The target was a bacterial restriction system protein, annotated as containing an Mrr-like N-terminal domain.

Target sequence: METKKINEEIQNYVLKIINDQFMYSEEIVDKCLEFFGDRISTPNPKLTIKNQIKILSDEKLVAYYHGYKITAKGKAQI

Starting nanobody, numbered sequentially along the chain: QVQLVESGGALVQPGGSLRLSCAASGFSFRNAIVRWYRQAPGKEREWVAAILTSLDVTTYEDSVKGRFTISRDDARNTVYLQMNSLKPEDTAVYYCAAKRASILRYGKYAKEPFHWGQGTQVTVSS

Structure prediction before any mutation:
């Protein structure tokens, strides 16, 4: 089962696509679905991605201000 | 009309290297998602690697990480898969699949399906 590895890939991808731009959560979700496709094999792929965004926010790797943006802590991880 | 053409597949010895090409016509790789897949005889097709070209974000399946690298040449509208340290288990038909990356603020390309090439055979054998 690769569920935990795909979650780490989703987190890394989110950090990279918002590295130089703000992005609303629904856009992040759609970009992840587009990039990963059926590699996100959970019953609810949108919820899986939203949970990763929440984890990044809880860990202070991203912050919300008119969309999500990466923090200095988040930049250090990519 | 969108077309993807893979090339560069060959017979090589274990430990050898190959570079596969995926050339596109009918759309630009400047803002695209490109994926490489492979299918060995009697096996299901498996994902190998992907790139978001606008940001050069790449990811790789674990068994190829460190051996395979995606690169691209915008002037030739081509994405490459450099395959090093090839093993017999890398034997497969390799496919590229690609679509234009969505522009979600205006709904562009969000529902565009991936286009597929016809594949190129890679055989790693003594």

All structures and effects on binding were predicted by computer rather than measured.

The first design changed the nanobody's Phe114 to Lys, in CDR3, and was a much poorer predicted binder than the start. Phe114 had only grazed target Glu34, yet with lysine the complex could not be placed reliably. So light a contact hardly explained the loss; the ring may have supported the loop itself. The start remained the incumbent.

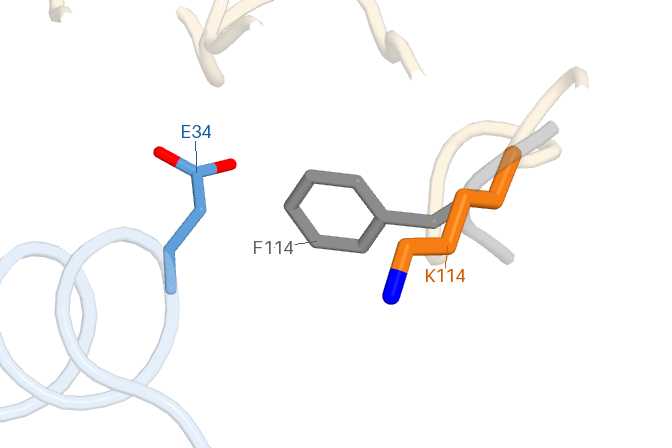
Phe114 to Lys beside target Glu34, with the old side chain in gray, the new one in orange and target residues in blue. Here and below, any dashes link polar atoms that lie close in one sampled model; the discussion ignores those that don't recur across predictions.

Changing Val57 to Ile in CDR2 and Gly107 to Thr in CDR3 gave a better predicted binder, which became the incumbent. Ile57 lay against target Tyr13 and Lys16 as valine had, offering a little more nonpolar surface. Thr107 brushed target Glu27 and Asp30, where glycine had made no lasting contact. Nearby, binder Leu104 reached target Met23, and the backbone of binder Arg105 hydrogen-bonded to target Glu27. Either substitution could have contributed.

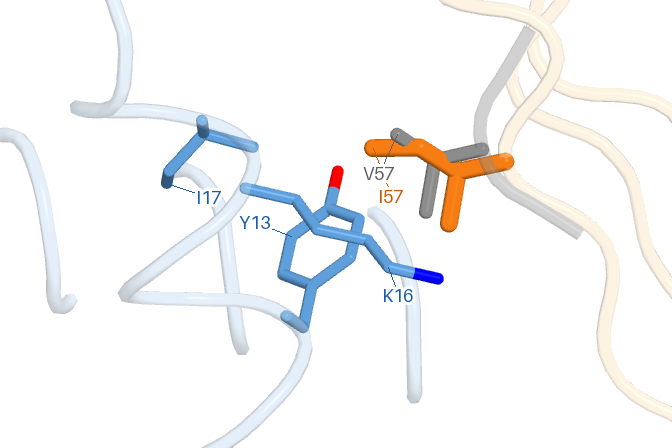
Val57 to Ile, with target Tyr13, Lys16 and Ile17.

The next design combined Arg35 to His in CDR1 with Leu52 to Met in CDR2. It was a far poorer predicted binder and was dropped. Arginine had hydrogen-bonded to the target backbone at Glu34 and Phe35, whereas the shorter histidine reached only Phe35. Met52 kept leucine's contact with target Phe35 but not with Tyr13. The nanobody also shifted, and its Thr59 lost hold of target Glu9 and Phe35.

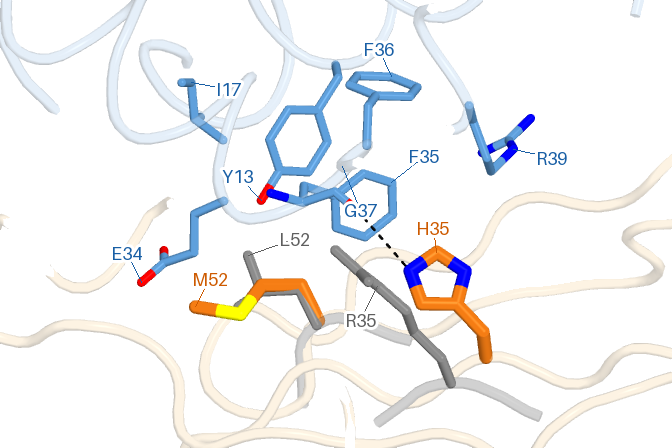
Arg35 to His and Leu52 to Met, with target residues including Tyr13, Glu34 and Phe35.

With Leu104 to Gly in CDR3, the nanobody was a better predicted binder and took over as incumbent. Leucine had rested on target Met23 and Glu27, while glycine only skimmed Glu27, and binder Arg105 lost its backbone hydrogen bond there. These losses did not explain the gain. Glycine may have allowed a loop shape that a side chain hindered.

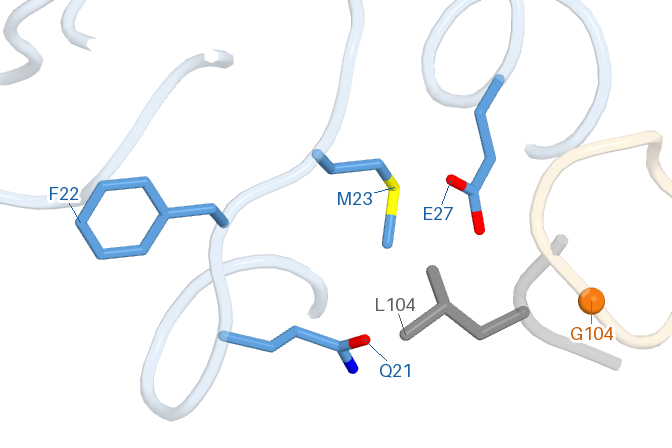
Leu104 to Gly, with target Gln21, Phe22, Met23 and Glu27.

At the same position, Gly104 to Ala made a much poorer predicted binder, so glycine stayed. Alanine touched target Glu27 and Lys31 only lightly, little different from glycine's faint contact with Glu27. Since glycine had outdone both a small and a large side chain, backbone freedom seemed the likelier requirement here.

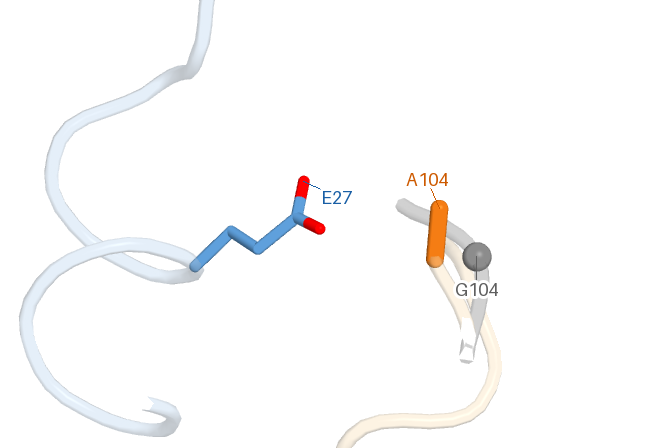
Gly104 to Ala, with target Glu27.

Reverting Ile57 to Val and Thr107 to Gly together produced a poorer predicted binder than the incumbent. Valine still met target Tyr13 and Lys16. In the incumbent, Thr107 had settled against target Glu27 and Asp30 and hydrogen-bonded to the latter, and glycine kept none of this. The pair was not carried forward.

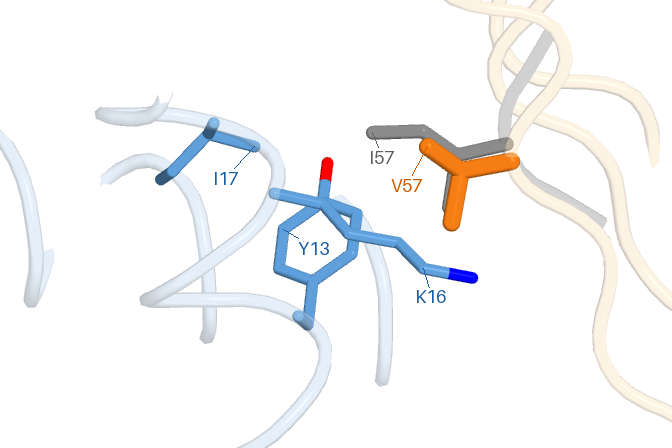
Ile57 to Val, with target Tyr13, Lys16 and Ile17.

Thr107 to Gly alone gave a comparable predicted binder, and the incumbent stood. Glycine barely reached target Asp30, and binder Ser102 lost a hydrogen bond to target Lys31, but the backbone of binder Gly104 gained one to target Glu27. Threonine's contacts thus appeared dispensable, suggesting that valine at 57 had contributed to the previous design's decline.

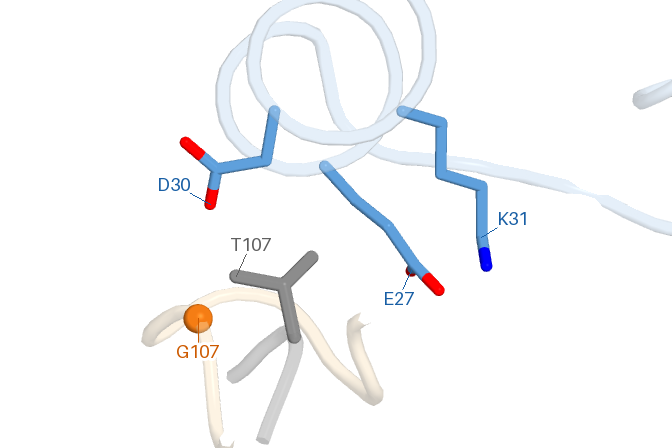
Thr107 to Gly, with target Glu27, Asp30 and Lys31.

A design carrying only Leu52 to Met was neither a better nor a poorer predicted binder, and leucine was retained. Methionine, similarly nonpolar and similar in size, covered the same target rings, Tyr13 and Phe35. This pointed to His35, alone or in combination, as the likely source of the loss when the two were paired.

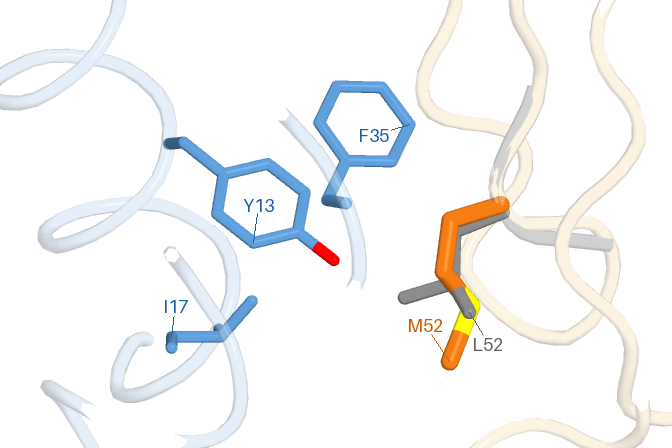
Leu52 to Met, with target Tyr13, Ile17 and Phe35.

Lys99 to Arg, in CDR3, yielded a poorer predicted binder and was set aside. Both side chains lay along target Glu34 and formed a salt bridge with it. However, binder Ser102 lost a hydrogen bond to target Lys31, and binder Thr107 lost its contact with target Glu27 and its hydrogen bond to Asp30. Arginine's broader charged group may have nudged the loop out of position.

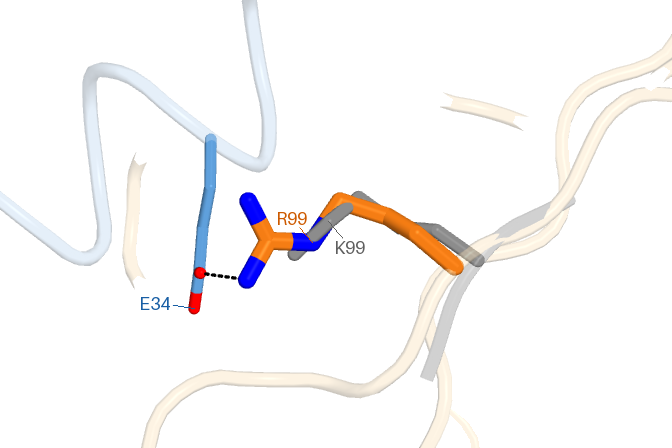
Lys99 to Arg, with target Glu34.

Shortening Leu52 to Val in CDR2 left a far poorer predicted binder, and the incumbent was kept. Valine still contacted target Tyr13 and Phe35, but in CDR3, Ser102 lost a hydrogen bond to target Lys31 and Thr107 left target Glu27. A short side chain branched next to the backbone probably fitted the two rings less well than leucine or methionine.

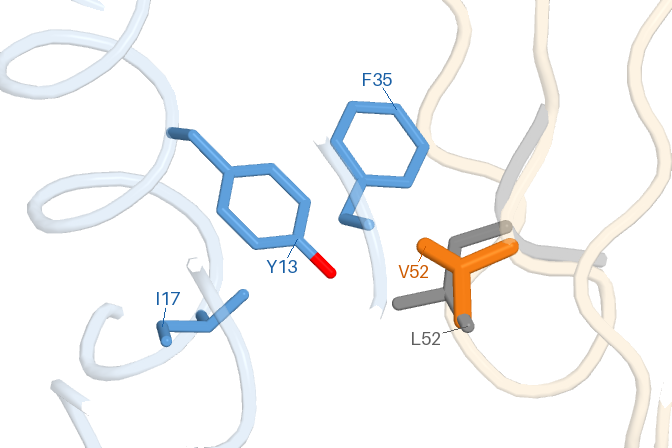
Leu52 to Val, with target Tyr13, Ile17 and Phe35.

Two CDR2 substitutions, Ala50 to Leu and Thr59 to Asn, together made a much poorer predicted binder. Leu50 extended alanine's contact with target Phe35 to Phe36. Asn59 stayed against target Phe35 but hydrogen-bonded to Arg39 instead of Glu9, and binder Lys99 no longer packed against target Glu34. Crowding around Phe35 or the changed hydrogen bond could have been responsible, and neither substitution was kept.

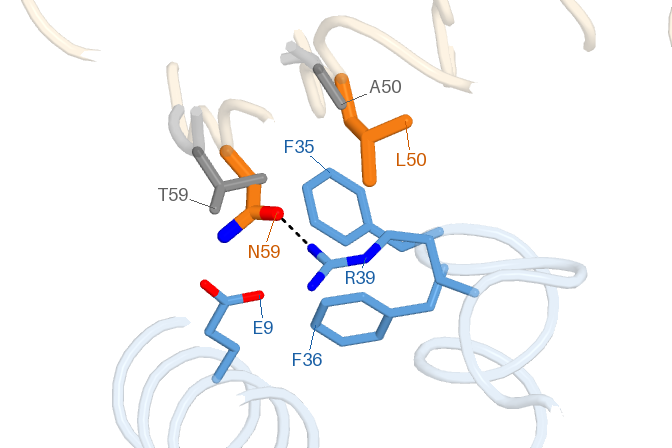
Ala50 to Leu and Thr59 to Asn, with target Glu9, Phe35, Phe36 and Arg39.

When Ile57 to Met was paired with Thr107 to His, the result was a far poorer predicted binder, and both were discarded. Methionine retained target Tyr13 and Lys16 and also reached Asn12. Histidine found no stable partner in place of threonine's contacts with target Glu27 and Asp30, and binder Ser102 lost a hydrogen bond to target Lys31. Either larger side chain might have fitted badly.

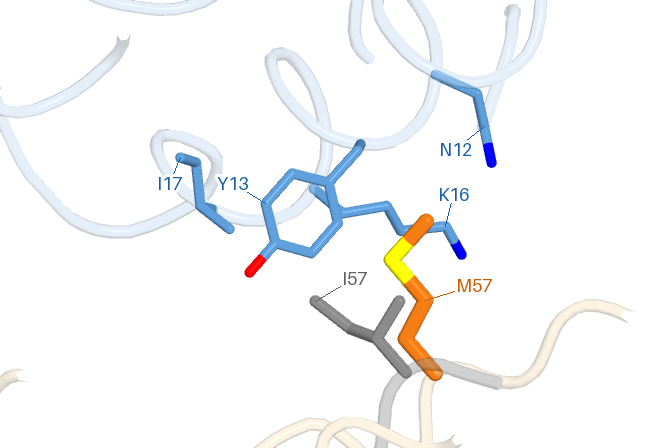
Ile57 to Met, with target Asn12, Tyr13, Lys16 and Ile17.

Leu52 to His together with Ile57 to Val gave about as good a predicted binder as the incumbent, which stayed. Histidine lay against target Tyr13 and Phe35 as leucine had, and valine added Phe35 to its usual partners, Tyr13 and Lys16. Binder Leu55 moved from target Ile17 to Tyr13, binder Thr59 gained a hydrogen bond to target Arg39, and framework Lys65 met target Lys5, while binder Thr107 left target Asp30. The gains may have offset any cost of valine.

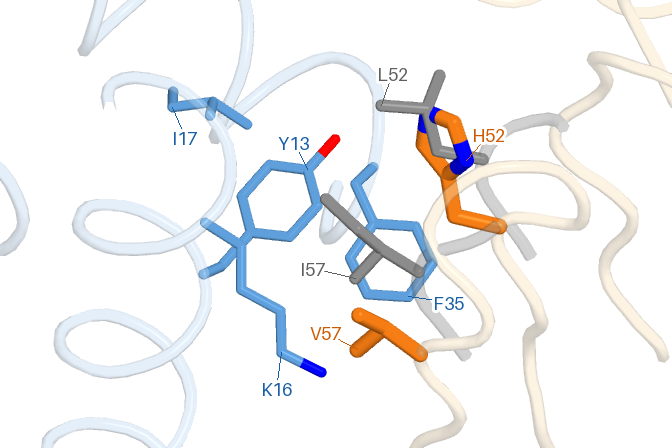
Leu52 to His and Ile57 to Val, with target Tyr13, Lys16, Ile17 and Phe35.

Changing Tyr106 to Asn in CDR3 produced a better predicted binder and a new incumbent. Neither residue made a persistent contact with the target, so the effect was presumably indirect. The backbone of binder Gly104 gained a hydrogen bond to target Lys31, and binder Arg105 came to rest on target Gln21 and Phe22. Asparagine, which is common in turns, may have helped the loop settle against the target.

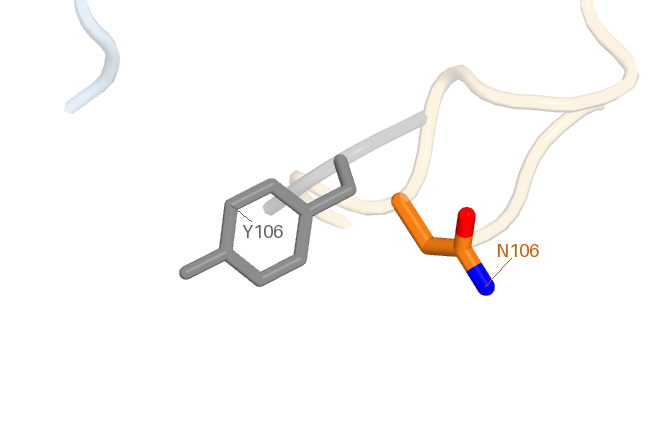
Tyr106 to Asn, with the old binder laid onto the new pose and no target residue close enough to draw.

The design with Ile57 to Trp in CDR2 and Ala101 to Asn in CDR3 was a much poorer predicted binder and was not retained. Tryptophan reached target Phe35 as well as Tyr13 and Lys16. Asn101 hydrogen-bonded to target Lys31, where alanine had only grazed Glu34. Meanwhile, binder Gly104 and Arg105 lost the contacts they had just gained. Either substitution may have made its new contacts at the expense of the loop's fit.

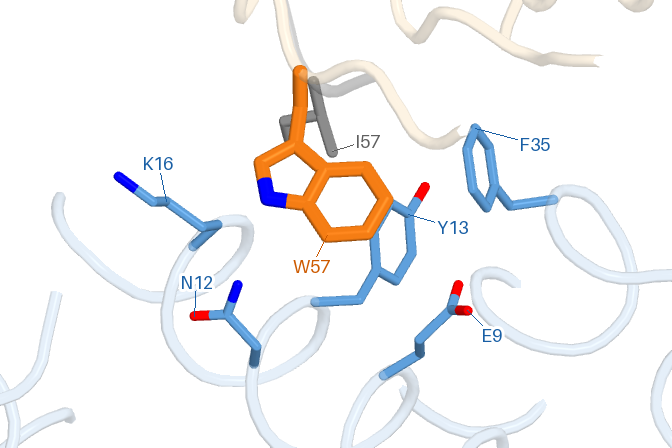
Ile57 to Trp, with target Glu9, Asn12, Tyr13, Lys16 and Phe35.

Ile33 to Asp, in CDR1, resulted in a far poorer predicted binder, leaving the incumbent in place. Isoleucine had packed against target Glu34 and Phe35, whereas aspartate scarcely met Phe35. Binder Arg35 lost its hydrogen bond to the target's Glu34 backbone, and binder Ala50 and Leu52 lost target Phe35 and Tyr13, respectively. New CDR3 contacts with target Lys31 and Glu34 did not compensate. A negative charge was probably ill suited to a site between an aromatic ring and another acid.

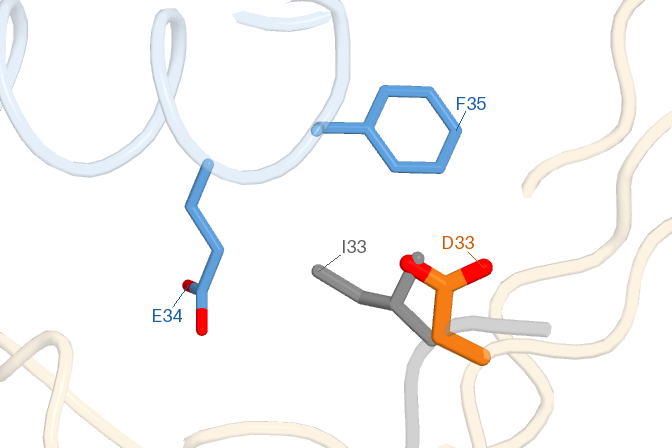
Ile33 to Asp, with target Glu34 and Phe35.

The best design overall carried Val57 to Ile, Leu104 to Gly, Tyr106 to Asn and Gly107 to Thr. It was a far better predicted binder than the start, with a confidently modelled interface.

Its sequence: QVQLVESGGALVQPGGSLRLSCAASGFSFRNAIVRWYRQAPGKEREWVAAILTSLDITTYEDSVKGRFTISRDDARNTVYLQMNSLKPEDTAVYYCAAKRASIGRNTKYAKEPFHWGQGTQVTVSS

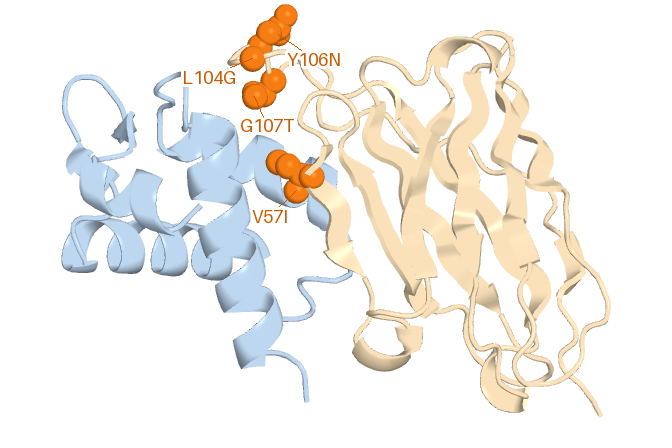
The whole final complex, with the target in pale blue, the binder in pale orange and side chains that differ from the start as orange spheres.

The predictions favored closely fitted, mostly nonpolar cover for target Tyr13 and Phe35, supplied by binder Ile33, Ala50, Leu52 and Ile57. Position 52 also accepted methionine, or histidine alongside Val57. Around this patch, the best design kept binder Arg35 bonded to the target backbone, binder Thr59 to target Glu9 and binder Ser102 to target Lys31 and Glu34, with salt bridges from binder Lys99 to target Glu34 and binder Asp62 to target Lys5. In CDR3, glycine at 104 and asparagine at 106 were preferred, probably for loop shape, with Arg105 lying along the target loop from Gln21 to Tyr24 and pairing with target Glu27.

In the binder, the predictions disfavored aspartate at 33, valine at 52, arginine at 99, alanine or leucine at 104 and lysine at 114, and probably histidine at 35. Larger residues at 50 and 57 fared badly too, though only in paired substitutions. Overall, the models favored side chains that preserved the fit around target Phe35 and let CDR3 settle, and extra contacts alone did not ensure a better predicted binder.